The target is a globin from Alphaproteobacteria.

Target sequence: MTPDQIRLVQDSFREVVPIRAAAAALFYERLFAIDGNLRALFPVRDMTKQGAKLMASLGFVVHGLDRADTILPIVRELAKRHVGYGVEEHHYPIVGQALIETLAAGLGPAFTPAVREAWAAAYGLLASVMITAAREVQLAA

Starting minibinder sequence: MSKVYEDVEKALLVLINGDSEEKFLEMFDKLMEELVSSGEEDYLLDQILEVLLELRKEGKISDIDVFDIFVELFDRVADYYERYRR

Predicted complex (target, then binder):
Amino acid sequence: MTPDQIRLVQDSFREVVPIRAAAAALFYERLFAIDGNLRALFPVRDMTKQGAKLMASLGFVVHGLDRADTILPIVRELAKRHVGYGVEEHHYPIVGQALIETLAAGLGPAFTPAVREAWAAAYGLLASVMITAAREVQLAA
Amino acid sequence: MSKVYEDVEKALLVLINGDSEEKFLEMFDKLMEELVSSGEEDYLLDQILEVLLELRKEGKISDIDVFDIFVELFDRVADYYERYRR
């Protein structure tokens, strides 16, 4: 990611924070509309708490983008813990699509082509680290 | 190091050293009150991450602790500033 792309993600995320509960709800709606079988990975009784965790987790990544060399090892460790939760590599493009659709709706005109490309790059980096970590755990087994 | 960095570090050391969660929350909430009048909630979150990463580098907390503490405090900061704006 370029410094400008990092800035675009961080600046646009600041606009999402005040509406993060609605954004989280929309994300899950979009996610399950793309693939309804994904509901089995979220057997939660309180989707409000699940959505809050999602948005705070995204905030962690967003706030750390300008120090990716420090943050990515932490993301790697988090991803290794998720291998036992049933998340598979083919799920990551679906999650990315739901995320982009959610941001488009939440940001409206502020979701310019440049902002979209910056978020796609950020998610691509995150997904690559998570996929690589999952493969590493399976090979060690 | 900024004044905010130092205040966040003092509060997080109380939490990490096992003193009391109540004492930590009192210190942290006071810090949020001081910053809300200046509109620096984003700066606070950035400073929290900086402190957590330094504590990790010093071996005082784990990788997962950095994430878990940040996630917990993210919601507290965001909720506080939303209520202040209303």
């Amino acid at each position: 990611m370029t410094p400008d792309q990092i800035r675009l993600v961080q600046d646009s995320f600041r606009e999402v924070v005040p509406i993060r509960a609605a954004a989280a709800a929309l994300f899950y709606e979009r996610l399950f509309a793309i693939d309804g079988n994904l509901r089995a990975l979220f057997p939660v009784r309180d989707m409000t708490k699940q959505g809050a965790k999602l948005m705070a987790s995204l905030g962690f990544v967003v706030h750390g983008l300008d120090r990716a060399d420090t943050i990515l090892p932490i993301v790697r460790e988090l991803a290794k813990r998720h291998v036992g939760y049933g998340v598979e590599e083919h799920h990551y493009p679906i999650v990315g699509q739901a995320l982009i659709e959610t941001l488009a709706a939440g940001l409206g005109p502020a979701f310019t082509p440049a902002v979209r490309e910056a978020w796609a790059a950020a998610y691509g980096l995150l997904a690559s680290v998570m996929i690589t970590a999952a493969r590493e755990v399976q090979l060690a087994a | 190091m900024s004044k905010v960095y130092e205040d966040v570090e003092k509060a997080l050391l109380v939490l990490i050293n096992g003193d009391s969660e109540e004492k930590f929350l009192e210190m942290f909430d006071k810090l949020m009150e001081e910053l809300v009048s200046s509109g620096e909630e984003d700066y606070l979150l950035d400073q929290i991450l900086e402190v957590l990463l330094e504590l990790r580098k010093e071996g005082k907390i784990s990788d997962i602790d950095v994430f878990d503490i940040f996630v917990e405090l993210f919601d507290r900061v965001a909720d506080y500033y939303e209520r202040y704006r209303r």

All structures and binding changes described here are computed predictions, not lab measurements.

## Design 1: L45H, I64W, F70T, F74M

The L45H/I64W/F70T/F74M variant is predicted to bind far worse than the starting sequence, our first baseline. The binder's His45 and Trp64 keep their predecessors' partners. Thr70, however, reaches only the target's Phe60, where Phe70 also covers Gly59 and His63. Met74 leaves the target's Phe13, Val17, Ala56 and Gly59 for His63. Losing the aromatic rings is a plausible cause, though no substitution is tested alone here.

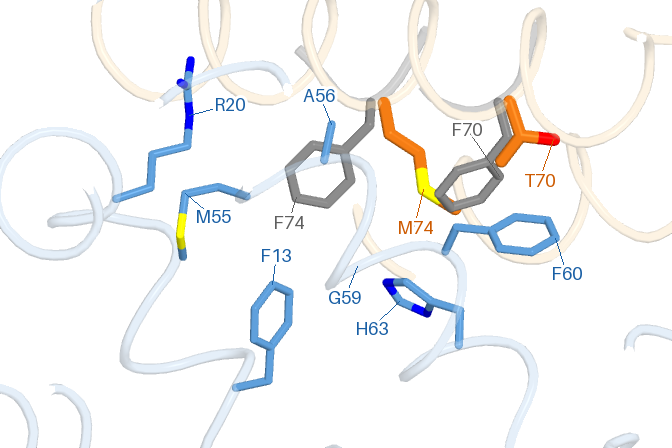
F74M and F70T, with old side chains in gray, new ones in orange, and target residues including Phe13, Phe60 and His63 in blue. Throughout, dashed lines are the polar contacts of just the one model drawn; the text counts only contacts that most of the models share.

## Design 2: L45Q, L53S, R56V, F70Y

Carrying L45Q, L53S, R56V and F70Y, the binder is expected to hold the target much less tightly than the baseline does. Gln45 still rests against the target's His63, and Tyr70 hydrogen bonds to it. But where Leu53 lies against the target's Arg67, Thr70 and Ile71, Ser53 only grazes Thr70, and Val56 loses Arg56's contact with target Ile74. Thinner packing along binder helix 3 may contribute, as may the new hydroxyl at position 70.

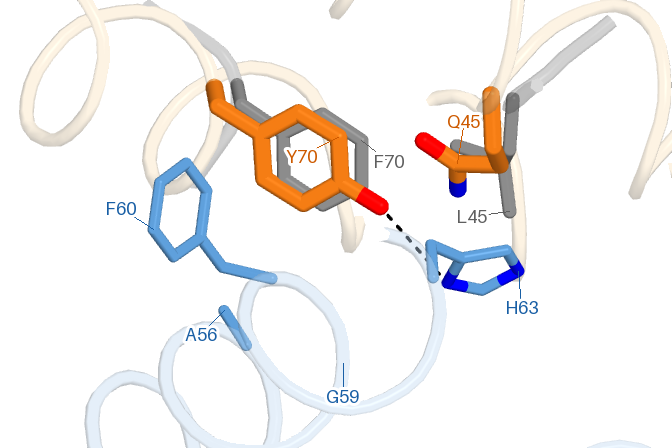
F70Y and L45Q with the target's Gly59, Phe60 and His63.

## Design 3: I64L

With I64L, predicted binding comes out about equal to the baseline, so Ile64 stays. On binder helix 4, it sits against the target's Glu77, Leu78 and Arg81. Leucine keeps Glu77 and Leu78, while Arg81 forms a salt bridge with the binder's Asp68. The site seems to tolerate a differently branched hydrophobic residue of the same size.

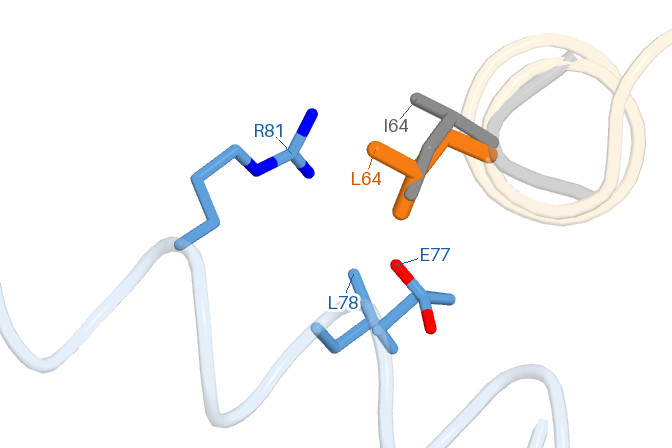
I64L with the target's Glu77, Leu78 and Arg81.

## Design 4: D46E, V66M, V71I, E82G

The D46E/V66M/V71I/E82G variant is modelled to bind worse than the baseline. Glu46 gives up a hydrogen bond to the target's His63 and sits near the target's similarly charged Asp66. Gly82 loses Glu82's contact with target Pro18 and its salt bridge to Arg20. Met66 keeps the same partners, and the binder's Ile71 trades target Lys53 for Ser57. The electrostatic changes look unfavorable, but their effects cannot be separated from the rest.

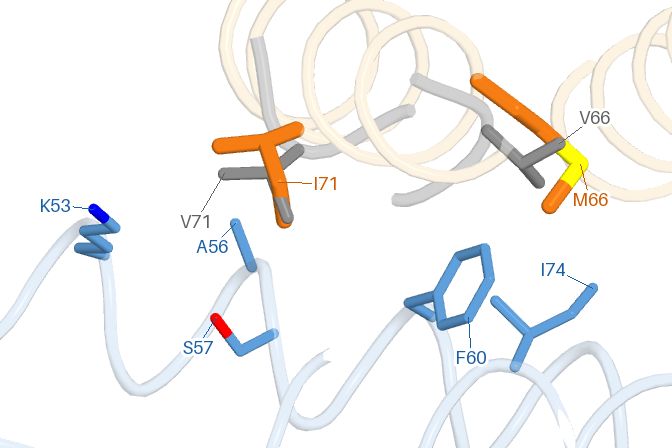
V66M and V71I with the target's Lys53, Ala56, Ser57, Phe60 and Ile74.

## Design 5: D79K

The D79K version of the binder is predicted to bind about as tightly as the baseline and is not kept. Asp79, on helix 4, forms a salt bridge with the target's Arg20, which lysine only brushes. The charge reversal may cost little because the binder's Asp75 and Glu82 also pair with that arginine.

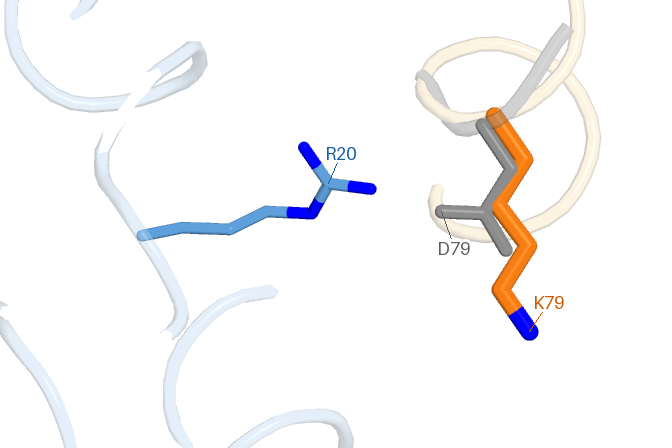
D79K with the target's Arg20.

## Design 6: D42G

With D42G, computed binding is roughly level with the baseline, which stays in place. Asp42, on helix 3, leans against the target's Arg14 and forms a salt bridge with it, while glycine makes only glancing contact with Arg14 and His63. The pair apparently adds little, as is common for salt bridges that compete with water.

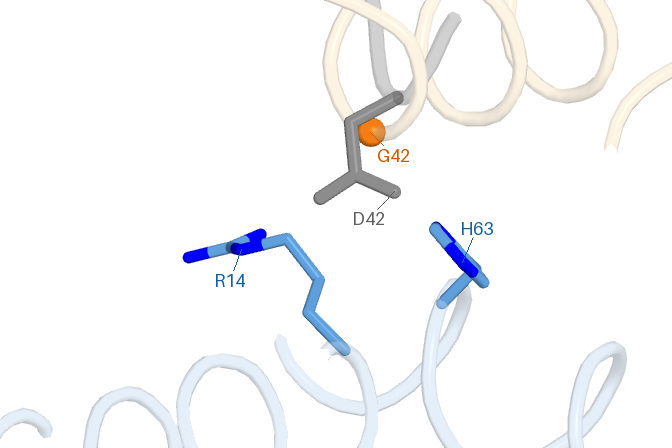
D42G with the target's Arg14 and His63.

## Design 7: V71D

The V71D variant is predicted to bind worse than the baseline. Like Val71, the aspartate on helix 4 touches the target's Lys53 and Ala56, and it adds a salt bridge to Lys53. That gain may not repay the cost of stripping water from a carboxylate next to Ala56's methyl group.

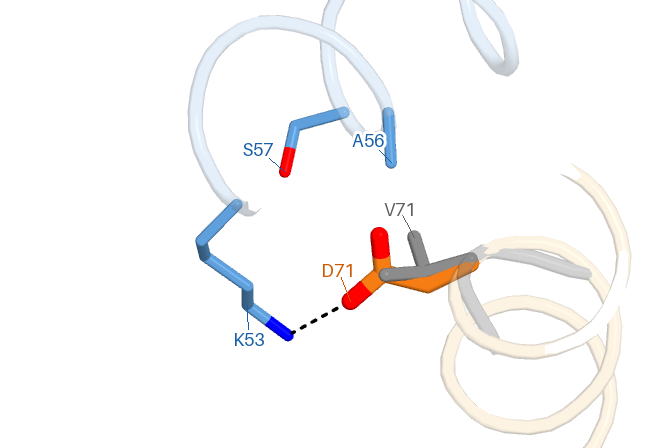
V71D with the target's Lys53, Ala56 and Ser57.

## Design 8: D46L

The binder carrying D46L is expected to bind less tightly than the baseline. A hydrogen bond from helix 3 to the target's His63 becomes a nonpolar contact. Nearby, the binder's Leu49 and Leu53 lose target Ile71, and Leu53 also loses Arg67. This suggests that position 46 suits a small polar side chain.

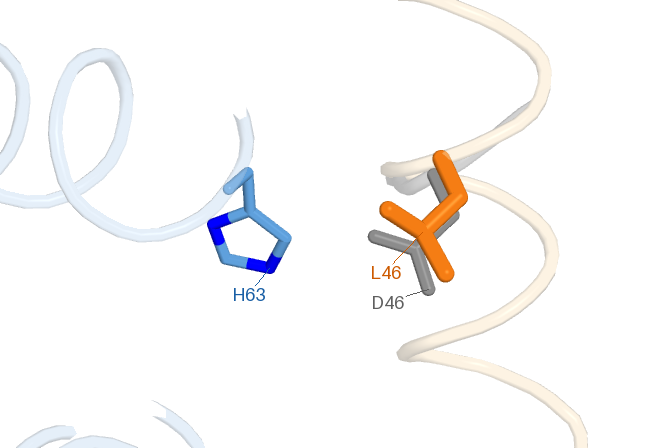
D46L with the target's His63.

## Design 9: F70L

With F70L, predicted binding comes out far weaker than the baseline. Phe70, on helix 4, spans the target's Gly59, Phe60 and His63, but leucine reaches only Phe60. The binder's Asp42 also loses its hold on target Arg14. Glycine leaves an open patch on a helix, and a broad, flat ring probably covers Gly59 in a way that leucine cannot.

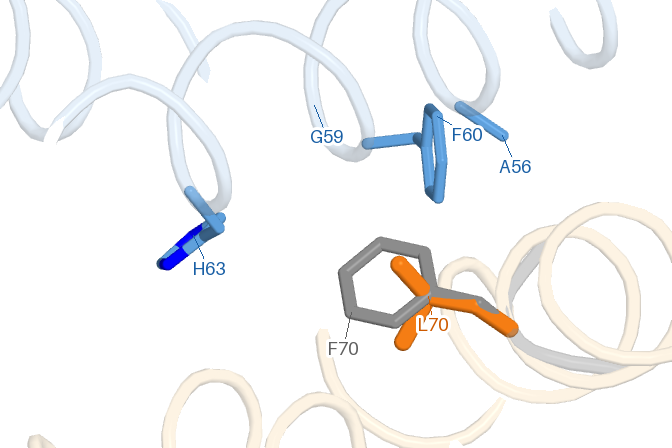
F70L with the target's Ala56, Gly59, Phe60 and His63.

## Design 10: F70D

The F70D variant is modelled to bind worse than the baseline. Aspartate likewise keeps only the target's Phe60, and the binder's Asp46 switches from target His63 to Arg67. The missing ring again seems to be the problem. The binder's Phe74 picks up target Arg20 and His63, but the contacts do not clearly explain why a charge here costs less than leucine.

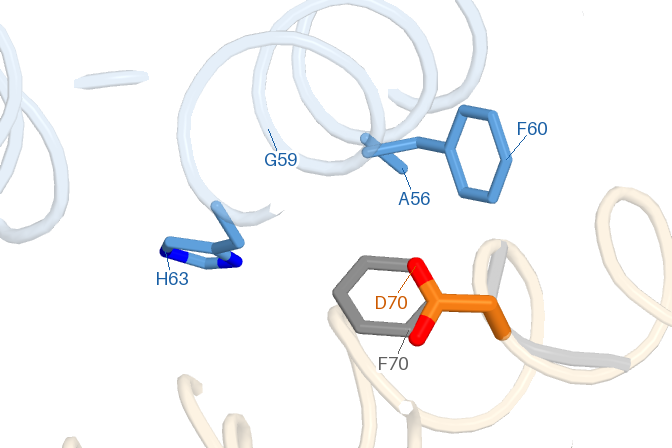
F70D with the target's Ala56, Gly59, Phe60 and His63.

## Design 11: D75N

The D75N version is predicted to bind more tightly than the baseline and takes its place. Asp75, on helix 4, forms a salt bridge with the target's Arg20. Asparagine holds Arg20 through a hydrogen bond, and also settles against target Ala52 and hydrogen bonds to its backbone. An amide can donate hydrogen bonds where a carboxylate only accepts them, which likely explains the gain. The binder's Ala78 now touches Arg20 too.

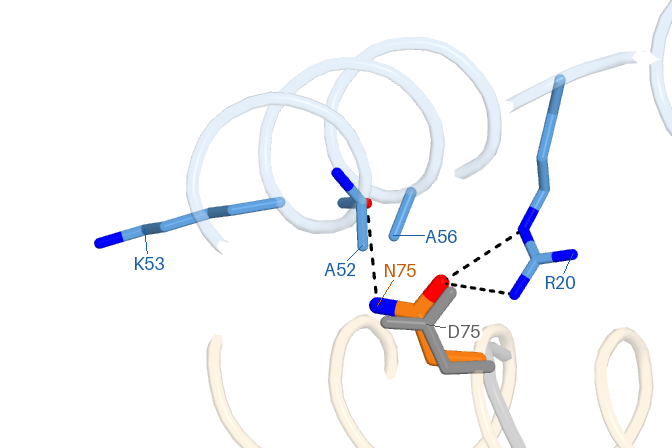
D75N with the target's Arg20, Ala52, Lys53 and Ala56.

## Design 12: L45V, F74Y, A78M, E82D

With L45V, F74Y, A78M and E82D, computed binding comes out stronger than the D75N baseline, and all four carry forward. Ala78 touches only the target's Arg20, whereas the longer Met78 also reaches Val17 and adds a backbone hydrogen bond with Arg20. Val45 keeps target His63, and Asp82 preserves the salt bridge to Arg20. Tyr74 retains target Ala56 but gives up Phe13, Val17 and Gly59.

Other binder residues shift as well. Asp42 hydrogen bonds to target His63 while Asp46 turns to Arg67, Phe70 loses His63, and Asp79 releases Arg20. Methionine's added hydrophobic reach is an appealing explanation, but the gain belongs to the set.

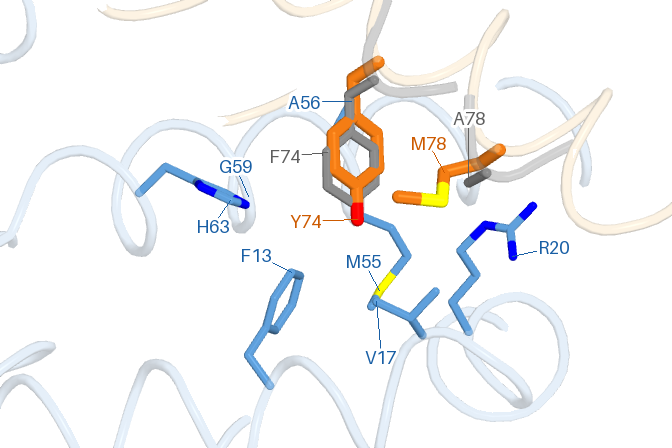
F74Y and A78M with target residues including Phe13, Val17, Arg20 and Ala56.

## Design 13: Y74R

The Y74R variant is predicted to bind worse than the new baseline. Arginine keeps the target's Ala56 and adds Phe13, but the binder's Met78 loses target Val17. A positive charge is probably a poor match for this largely nonpolar patch, even with the added contact.

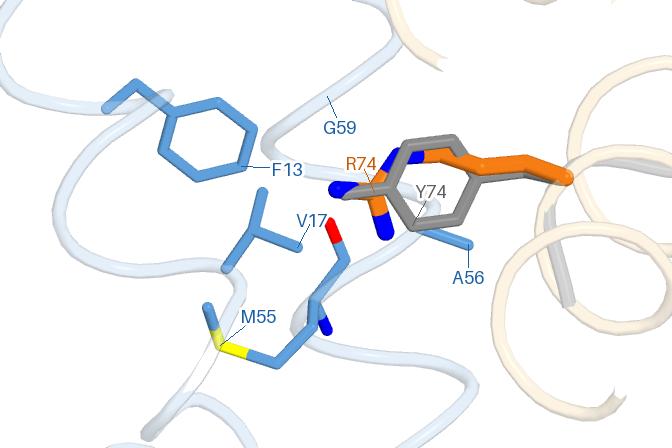
Y74R with the target's Phe13, Val17, Met55, Ala56 and Gly59.

## Design 14: D63A

The binder with D63A is expected to bind about as tightly as the baseline, so Asp63 remains. Aspartate and alanine both rest against the target's Ile74, and no other contact changes. The carboxylate at this end of helix 4 appears dispensable.

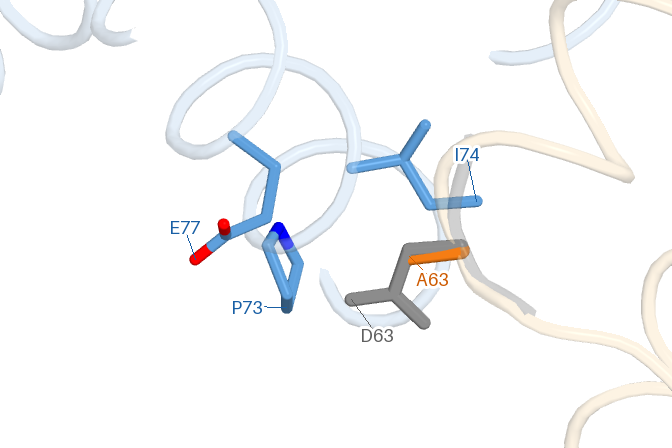
D63A with the target's Pro73, Ile74 and Glu77.

## Design 15: V45I, D46N, E50S, D65Q

With V45I, D46N, E50S and D65Q, modelled binding is about equal to the baseline, and none is kept. Ile45 still touches the target's His63. Asn46 and Ser50 replace salt bridges to target Arg67 with hydrogen bonds, to His63 and Arg67 respectively. Binder position 65 has no lasting target contact either way. Neutral polar groups seem able to stand in for charges along this part of helix 3.

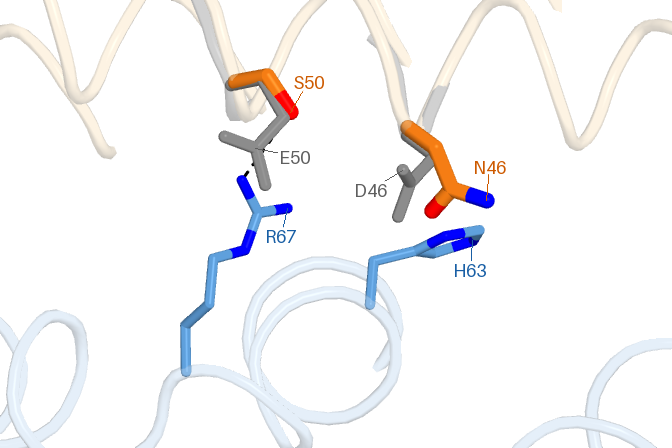
D46N and E50S with the target's His63 and Arg67.

## Design 16: D46N

The D46N variant is predicted to bind about as well as the baseline, which is retained. Asn46 exchanges the salt bridge to target Arg67 for a hydrogen bond to His63, while the binder's Asp42 loses its own bond to that histidine. Together with D46L on the earlier baseline, this suggests that polarity matters more here than charge.

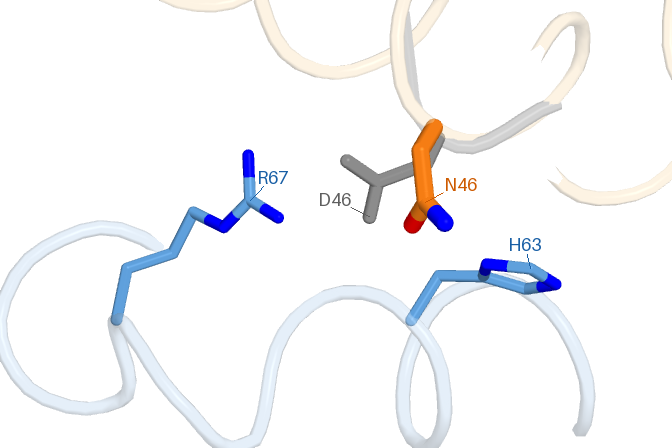
D46N with the target's His63 and Arg67.

## Design 17: I64L

Made on the current baseline, I64L gives a binder expected to bind about as tightly, and Ile64 again stays. This time leucine matches isoleucine's contacts with the target's Glu77, Leu78 and Arg81. The binder's Asp63 sits near the negative Glu77 without evident cost.

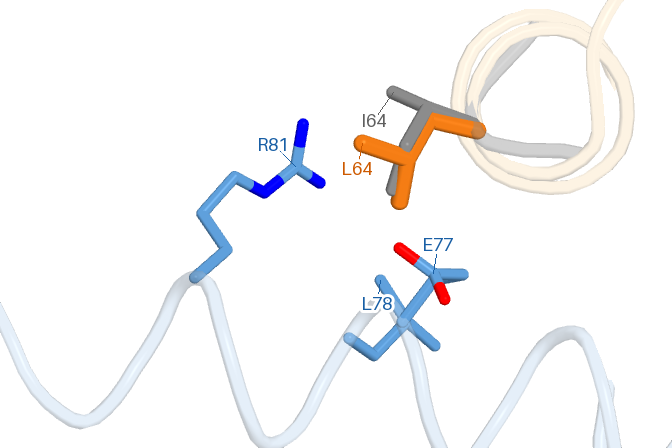
I64L with the target's Glu77, Leu78 and Arg81.

## Design 18: E58Q

With E58Q, predicted binding comes out level with the baseline, which is unchanged. Neither glutamate nor glutamine at this helix 3 position makes consistent contact with the target, so removing the charge presumably has little to disturb.

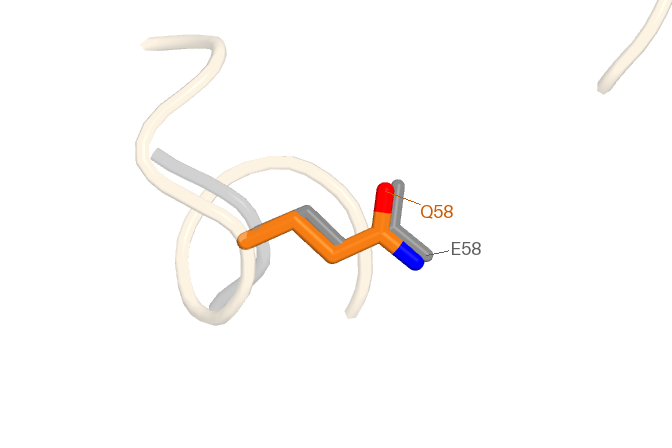
E58Q, with no target residue close enough to be drawn.

## What the target wants

The best binder overall is design 12, which carries L45V, F74Y, D75N, A78M and E82D. It is predicted to bind far better than the starting sequence, with a confidently modelled interface.

Final sequence: MSKVYEDVEKALLVLINGDSEEKFLEMFDKLMEELVSSGEEDYLVDQILEVLLELRKEGKISDIDVFDIFVELYNRVMDYYDRYRR

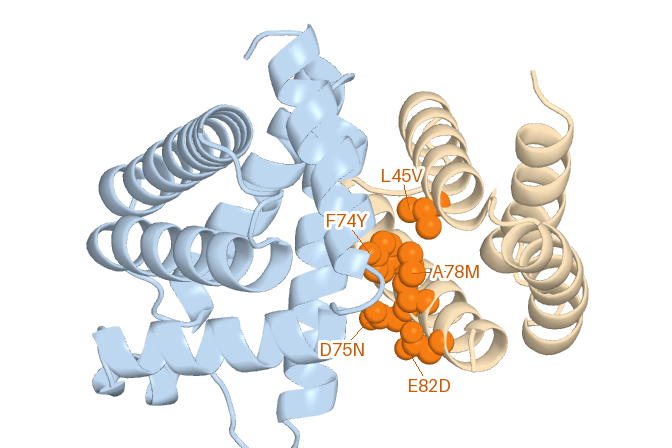
The final complex, with the target in pale blue, the binder in pale orange, and side chains that differ from the start as orange spheres.

The predictions favor a hydrophobic core on binder helices 3 and 4. The clearest preference is for Phe70 over the target's Gly59 and Phe60. The binder's Leu49, Leu53, Val66 and Phe67 extend that surface, though none is tested alone, and either isoleucine or leucine serves at position 64. Beside target Ala56, valine is favored over aspartate at binder position 71, and tyrosine over arginine at 74.

Around that core, the predictions favor Asn75, which links the target's Arg20 and the backbone of Ala52, and a short polar residue at position 46, facing target His63 and Arg67. Met78, against target Val17 and Arg20, is supported as part of a group of substitutions. The charges at binder positions 42, 63 and 79 each appear optional where tested.

The changes to avoid, by these predictions, are removing the ring at binder position 70, making 46 hydrophobic, and bringing charge into the nonpolar contacts at 71 or 74, even when it offers a new salt bridge or an extra contact.